# Mutating a Minibinder Against a Bacterial Phosphoesterase

The target is a bacterial phosphoesterase, or possibly one domain of it: MKIDNNNLTIGIISDTHSHVDERIITLINTCDYAIHAGDICGEAVLNAMQPKTGQIFVVAGNNDPYCHESGSLANEISLQLPKGKISIEHGHEHGRSKPSHSSMREKHADSRLVVYGHTHKQLVDDTALPWIINPGAAGLIRNHGGPSCLILHCDHDDWRVEMIRFENSE

The starting design is an 80-residue minibinder with three helices: SKKKIKKEKKKYKKEYDKLKSKYYKKLMKLIKEFQPNYNDDDDDFDDEEFDKYIMQQPDIATELQDLEIKIYELYKKLAQ

This is the structural model for those sequences.
Amino acid sequence: MKIDNNNLTIGIISDTHSHVDERIITLINTCDYAIHAGDICGEAVLNAMQPKTGQIFVVAGNNDPYCHESGSLANEISLQLPKGKISIEHGHEHGRSKPSHSSMREKHADSRLVVYGHTHKQLVDDTALPWIINPGAAGLIRNHGGPSCLILHCDHDDWRVEMIRFENSE
Amino acid sequence: SKKKIKKEKKKYKKEYDKLKSKYYKKLMKLIKEFQPNYNDDDDDFDDEEFDKYIMQQPDIATELQDLEIKIYELYKKLAQ
């Protein structure tokens, strides 16, 4: 997949498990593109993802073969931007409870950025290239402190990851 | 008018908070019925079986869906 724009935003979510938080989806739909890093568990989630270009990039999570009727989602996607490659996978194949960042970096050594999910824990590991990022869980449950997402801001060579978390409704 | 819009947004915010809290409480009750030892850090929660558990209770599944729709429509009004 190729994107020929040097100035864009990408909304990044994961682990919605059939229910995406309305604040998350409203924010993602202000971005140029969107990524879902797996464990979608419903077409309604994908249908709600309507970024400005209308284009979303979706990988299957470990629960999607059982929850999602399409059955044809790729396990892994690469996006080629002018200033770097983004690799996207759910990450569950790199470790059940704590996927190995070194394993992901080794596999995706030609990428500038790796997006994964699975753990429901939002993080940005920029200690080495590629950066390893996880948007956390965008649903109302199992989100470790509230629904979360990431926004990747690409301004030519300058890439910045914005971390966003909303409060739970207790 | 600006004053009228502010009053309507306060009304929508109150109803949104009420429905969001109701939805969250219902969902957490179902989770604890399904898995009594549920912990938010629990890595072994079976989402597929939980979805099946909800779908086997069609009145509850419909109520959750109706709340989701109402919450989303209220949020759109607040975000304008």
């Amino acid at each position: 997949m190729k994107i020929d724009n040097n100035n864009l935003t990408i909304g990044i979510i994961s682990d919605t498990h059939s229910h995406v938080d309305e604040r998350i989806i409203t924010l993602i739909n202000t971005c140029d593109y969107a990524i879902h890093a797996g464990d979608i568990c419903g077409e309604a989630v994908l249908n709600a993802m309507q970024p400005k270009t209308g284009q979303i990039f979706v990988v299957a999570g470990n629960n999607d073969p059982y929850c999602h009727e399409s059955g044809s989602l790729a396990n892994e996607i690469s996006l080629q931007l002018p200033k770097g490659k983004i690799s996207i996978e759910h990450g569950h194949e790199h470790g059940r409870s704590k996927p190995s960042h070194s394993s992901m970096r080794e596999k995706h050594a030609d990428s500038r950025l790796v997006v994964y999910g699975h753990t429901h824990k939002q993080l940005v590991d920029d200690t080495a290239l590629p950066w390893i990022i996880n948007p956390g869980a965008a649903g109302l449950i199992r989100n470790h402190g509230g629904p979360s997402c990431l926004i990747l801001h690409c301004d030519h060579d300058d890439w910045r990851v914005e971390m966003i978390r909303f409060e739970n409704s207790e | 008018s600006k004053k009228k819009i502010k009053k309507e947004k306060k009304k929508y915010k109150k109803e949104y908070d009420k429905l969001k809290s109701k939805y969250y409480k219902k969902l957490m009750k179902l989770i604890k019925e399904f898995q009594p030892n549920y912990n938010d850090d629990d890595d072994d929660f079976d989402d597929e079986e939980f979805d099946k558990y909800i779908m086997q209770q069609p009145d509850i599944a419909t109520e959750l869906q109706d709340l989701e729709i109402k919450i989303y429509e209220l949020y759109k009004k607040l975000a304008q």

The site on the target has a helical part, including Glu22, Ile25, Ala44, Val45 and Ala48, and several loops. These carry His17 through Val20, Asn62 and Asn63, His120 and Lys121, Leu140 through Gly145, and Ser169 and Glu170.

All structures and binding outcomes here are computed predictions, with no experiment behind them. Each trial mutates the working design, meaning the best so far. At first this is the starting design, which cannot be placed on the target with confidence.

## Trial 1: K20R, L27Y, D40N

This set is predicted to roughly match the working design. In helix 1 it keeps a positive charge and adds an aromatic ring, and in the following loop it removes a negative charge. Neither version has a reliable placement, so there are no contacts to compare, and the mutations are dropped.

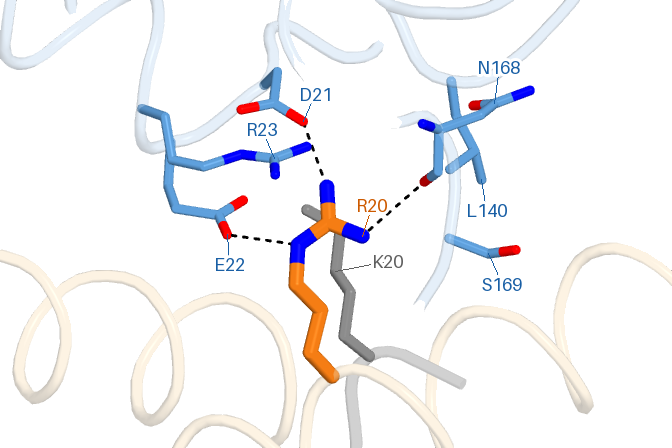
K20R near target Asp21, Leu140 and Ser169, with the old side chain gray, the new one orange and target residues blue. Only one of the repeated predictions is pictured each time, with dashes for its possible hydrogen bonds; the text goes by what most predictions agree on, which may be fewer bonds.

## Trial 2: M28A

With M28A, predicted binding goes down. A long nonpolar side chain in helix 1 shrinks to a methyl group, but the pose is too uncertain to explain the loss. The binder keeps Met28.

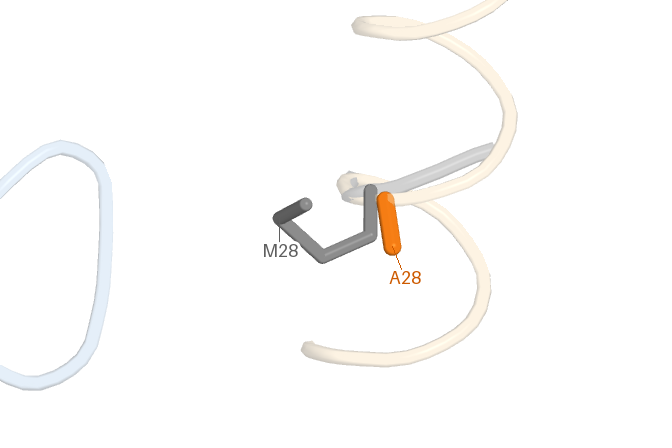
M28A, with the old binder laid onto the new pose and no target residue close enough to draw.

## Trial 3: L27M, D47T, Y72W

This variant's modelled grip is about as tight as before. Helix 1 gains a flexible methionine, helix 2 loses an acid and helix 3 takes a larger ring. No dependable pose emerges, and none of the three is kept.

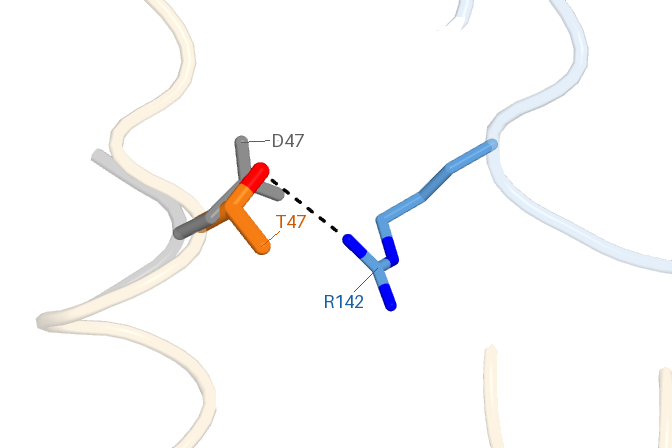
D47T near target Arg142, with the old binder overlaid on the new pose.

## Trial 4: L27W, D47L, Y75H

These mutations are expected to lower affinity. They add bulk to helix 1, replace the same helix 2 acid with a hydrocarbon and put a smaller, more polar ring in helix 3. Without trustworthy contacts the cause stays open, and the set is discarded.

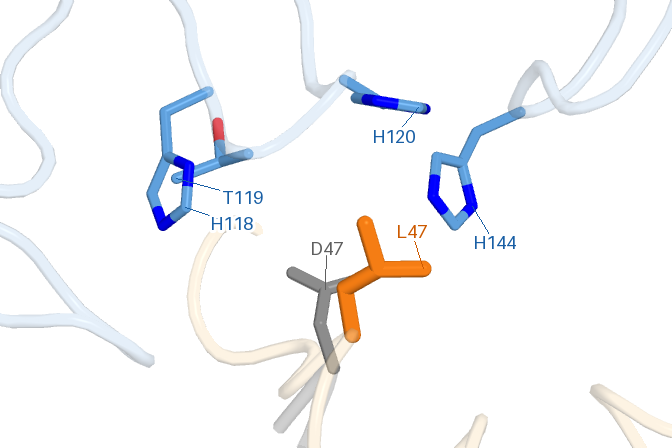
D47L near target His120 and His144, with the old binder overlaid on the new pose.

## Trial 5: Y23W, L27W, Y75S

In the prediction, this set stands about level with the working design. Two tryptophans in helix 1 offer plenty of surface to bury, while helix 3 trades a ring for a small serine. The binder still finds no clear placement, so the working design is unchanged.

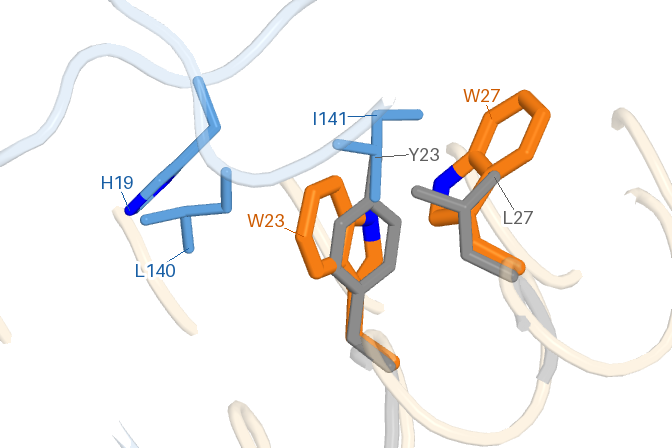
Y23W and L27W near target His19, Leu140 and Ile141, with the old binder overlaid on the new pose.

## Trial 6: K76V

With K76V, computed binding more or less stays put. A long, charged side chain in helix 3 becomes short and nonpolar, and the pose remains unresolved. The binder retains Lys76.

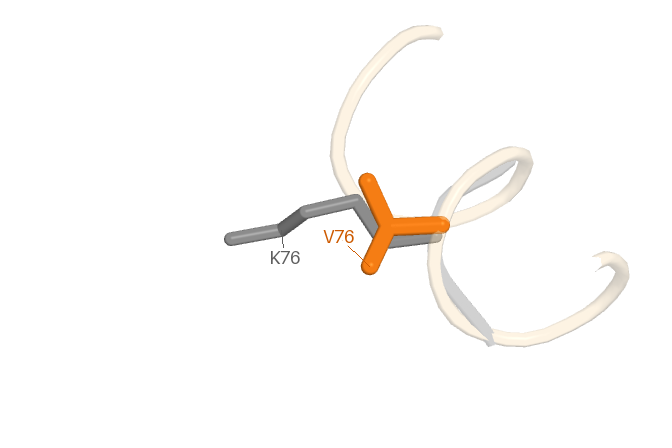
K76V, with the old binder laid onto the new pose and no target residue within drawing range.

## Trial 7: M28H, F45L, Y75Q

This variant's predicted grip is looser than before. Helix 1 gains a polar ring, while the loop and helix 3 each lose an aromatic one. Again no reliable contacts account for the result, and the mutations are set aside.

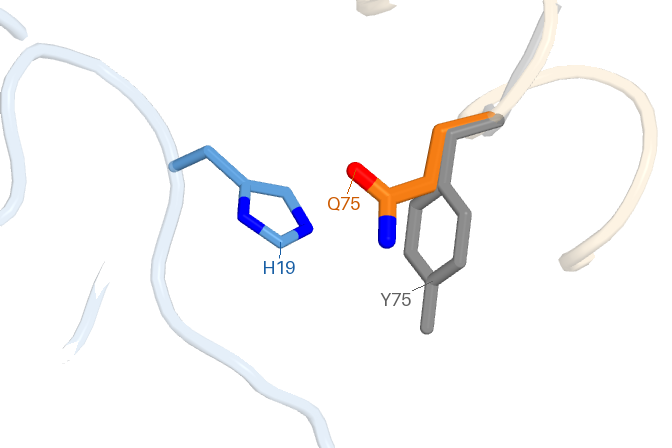
Y75Q near target His19, with the old binder overlaid on the new pose.

## Trial 8: K13R, I31L, Y72H

These mutations are expected to raise affinity, and the binder now takes a confident position on the target. In helix 1, Arg13 forms a salt bridge with target Glu22, and Leu31 rests against target Arg142. In helix 3, His72 hydrogen-bonds to the backbone of target Ala44 and lies against that residue, Asn47 and Ala48.

Each change is chemically plausible. Arginine offers a carboxylate a broader hydrogen-bonding group than lysine does, leucine generally suits a helix better than isoleucine, and histidine may fit where tyrosine is too long. Because they arrive together, none can take the credit alone. All three enter the working design.

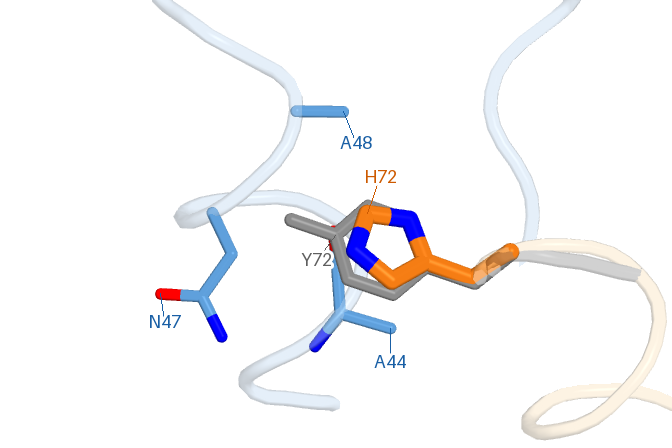
Y72H near target Ala44, Asn47 and Ala48, with the old binder overlaid on the new pose.

## Trial 9: K20H

K20H is predicted to underperform the working design by a wide margin. Lys20, in helix 1, makes a salt bridge with target Asp21, leans on target Leu140 and hydrogen-bonds to target Ser169. With histidine there, the whole pose becomes uncertain. Shorter and mostly uncharged, histidine probably cannot serve all these partners. Lys20 stays.

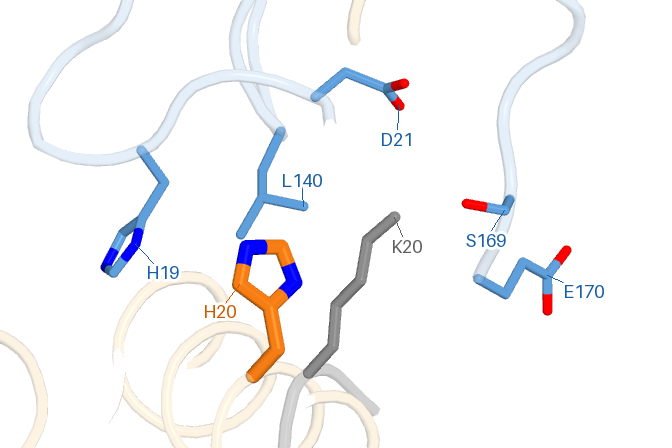
K20H among target His19, Asp21, Leu140 and Ser169.

## Trial 10: Y23S, D42L, E68D

With this set, predicted binding goes down. Tyr23 in helix 1 covers target His19 and Leu140, whereas serine only grazes Leu140. In the binder's loop, Asp42 brushes target His144, and leucine finds no lasting partner. In helix 3, shortening Glu68 to aspartate moves its contact from target Ser18 to His19.

Elsewhere, binder His72 loses its hydrogen bond to target Ala44, and binder Lys20 comes near the like charge of target Arg23. These changes and the missing ring may outweigh some new packing by the binder's Lys20 and Leu27, though the effects cannot be separated. The set is dropped.

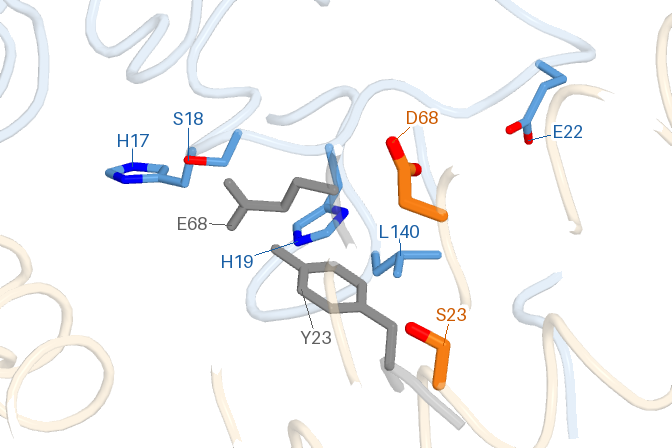
Y23S and E68D near target Ser18, His19 and Leu140.

## Trial 11: E68S

The E68S variant's modelled grip is far tighter than before. Glu68 in helix 3 simply rests against target Ser18, while serine hydrogen-bonds to that residue's backbone. A small hydroxyl seems to suit this close approach better than a carboxylate, which is costly to strip of water. Aspartate makes no such bond in trial 10, so shortening alone may not suffice.

The wider interface adjusts too. Binder Tyr24 and His72 gain packing against target Leu140 and His19 respectively, and the backbone of binder Glu48 bonds to target Asn63. In exchange, binder Tyr16 and His72 lose hydrogen bonds to target Glu22 and Ala44, and binder Asp40 stops packing against target His144. E68S is carried forward.

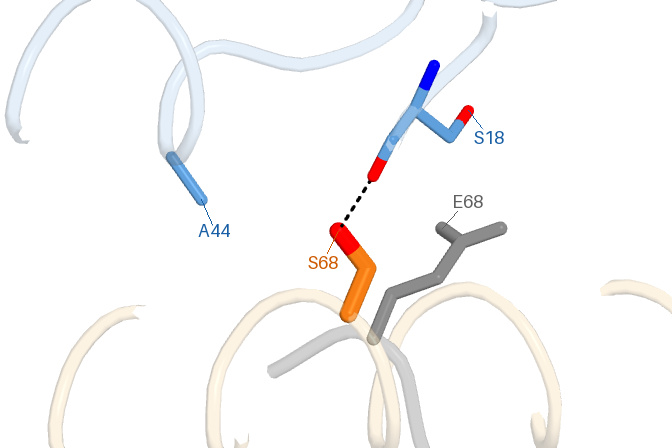
E68S near target Ser18 and Ala44.

## Trial 12: D40N, Q65E, Y75H

These mutations are expected to lower affinity sharply. Asp40, in the binder's loop, hydrogen-bonds to the backbone of target Asn143, His144 and Gly145. Asparagine instead bonds to target Asn143 and the backbone of Arg142. A carboxylate can gather consecutive backbone NH groups, a role that a neutral amide probably fills less well.

In helix 3, His75 keeps tyrosine's packing against target Glu22 and Ile25 but loses its hydrogen bonds to target Thr26. Binder position 65 has no persistent contact either way. The altered loop is a reasonable suspect, although D40N is not isolated here. The set is discarded.

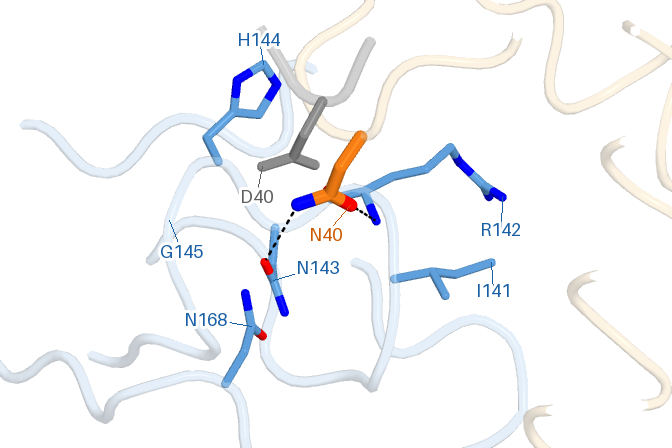
D40N beside target Arg142, Asn143, His144 and Gly145.

## Trial 13: S21H, Y23L, Y75K

This set is predicted to fall far behind the working design, and its placement is no longer reliable. It enlarges binder Ser21, which only skims target Glu170, and removes the binder's Tyr23 ring from target His19 and Leu140. It also puts a charge where binder Tyr75 meets target Glu22 and the nonpolar Ile25. Disturbing two packing patches at once may be the cause. Nothing is kept.

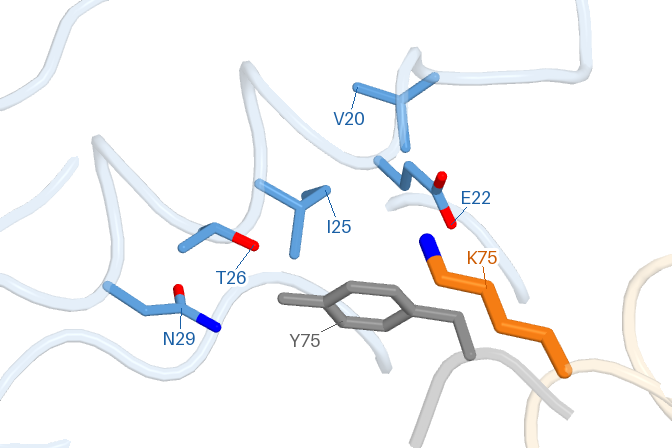
Y75K near target Glu22, Ile25 and Thr26.

## Trial 14: R13W, L31I, Y75Q

With these mutations, computed binding drops steeply, and the pose again becomes uncertain. Tryptophan cannot reproduce the salt bridge from binder Arg13 to target Glu22, and glutamine offers target Ile25 less nonpolar surface than tyrosine does. Binder Leu31, by now only just reaching target Ile141, reverts to isoleucine. Any of these could contribute, and the working design stands.

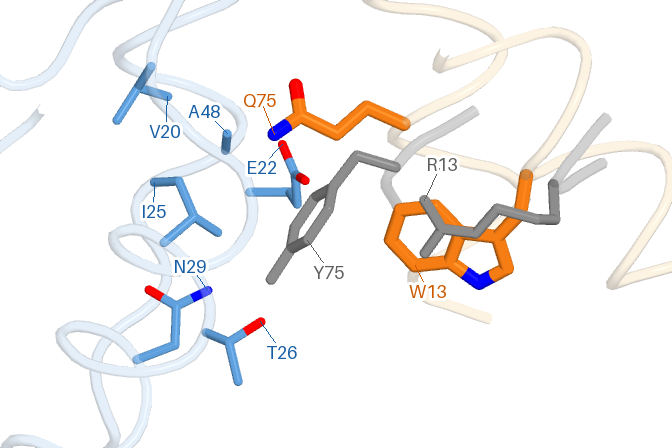
Y75Q and R13W near target Glu22, Ile25 and Thr26.

## Trial 15: D51Y

The D51Y variant's predicted grip is far looser than before. Asp51 in helix 2 hydrogen-bonds to target Asn63. Tyrosine gives that up to lie against target Tyr66 and Cys67, while binder Met28 picks up contact with target Ile141. This single mutation suggests that the short acid and its hydrogen bond are worth more here than the added packing. Asp51 stays.

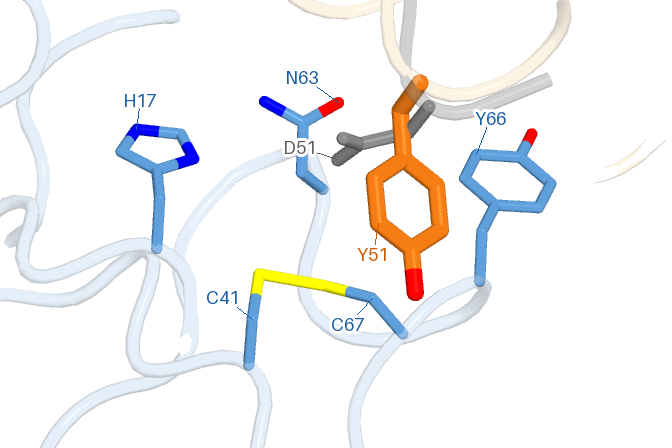
D51Y near target Asn63, Tyr66 and Cys67.

## Trial 16: Y75L

Y75L in the binder is expected to raise affinity. Leucine preserves helix 3's packing against target Glu22 and Ile25 while giving up the hydrogen bonds to target Thr26. Binder Asp40 regains packing against target His144 and binder His72 reaches target Val45, although the backbone of binder Glu48 loses its bond to target Asn63.

The Thr26 bonds therefore appear dispensable, and a compact nonpolar side chain may let the helix settle better. Histidine, serine, glutamine and lysine at this position never feature in an improvement, which fits that reading, but each comes with other mutations. Y75L is kept.

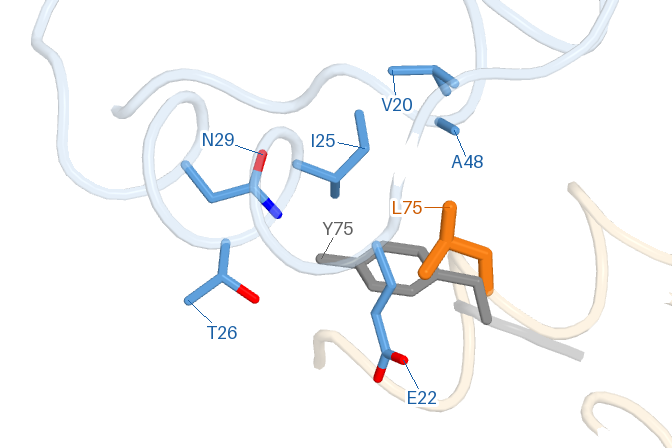
Y75L near target Glu22, Ile25 and Thr26.

## The final design

The best design overall combines K13R, I31L, E68S, Y72H and Y75L. It has a confidently modelled interface and is predicted to bind far better than the start.

Its sequence is: SKKKIKKEKKKYRKEYDKLKSKYYKKLMKLLKEFQPNYNDDDDDFDDEEFDKYIMQQPDIATELQDLSIKIHELLKKLAQ

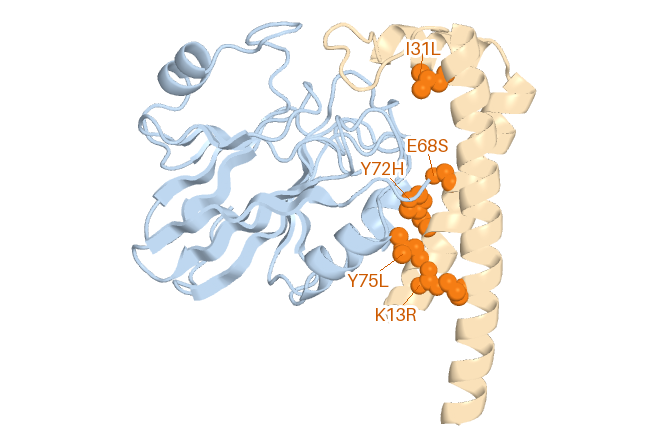
The final complex, with the target pale blue, the binder pale orange and the side chains that differ from the start as orange spheres.

## What this target wants from a binder

On helix 1, the predictions favor long, positive side chains: Arg13 for target Glu22, and Lys20 for target Ser169. They also favor keeping the aromatic and nonpolar face of Tyr23, Tyr24 and Leu27 over the target's His19, Leu140 and Ile141.

In the loop and helix 2, acids carry much of the modelled interface. Binder Asp40 holds the target backbone from Asn143 to Gly145, and binder Asp43 and Asp47 pair with target Lys121 and Arg142. Binder Glu48 and Asp51 bond to target Asn62 and Asn63, while binder Tyr38 and Phe45 lie against target Arg142. Of these positions, only 51 is tested alone.

On helix 3, the predictions favor modest size: serine at 68 for the backbone of target Ser18, histidine at 72 among target His19, Ala44, Val45 and Ala48, and leucine at 75 against target Glu22 and Ile25.

The predictions argue most directly against histidine at binder position 20, tyrosine at 51 and glutamate at 68. More tentatively, since the evidence comes from combined mutations, they discourage neutralizing the binder's Asp40, removing its Arg13 charge or Tyr23 ring, and putting a strongly polar side chain at 75.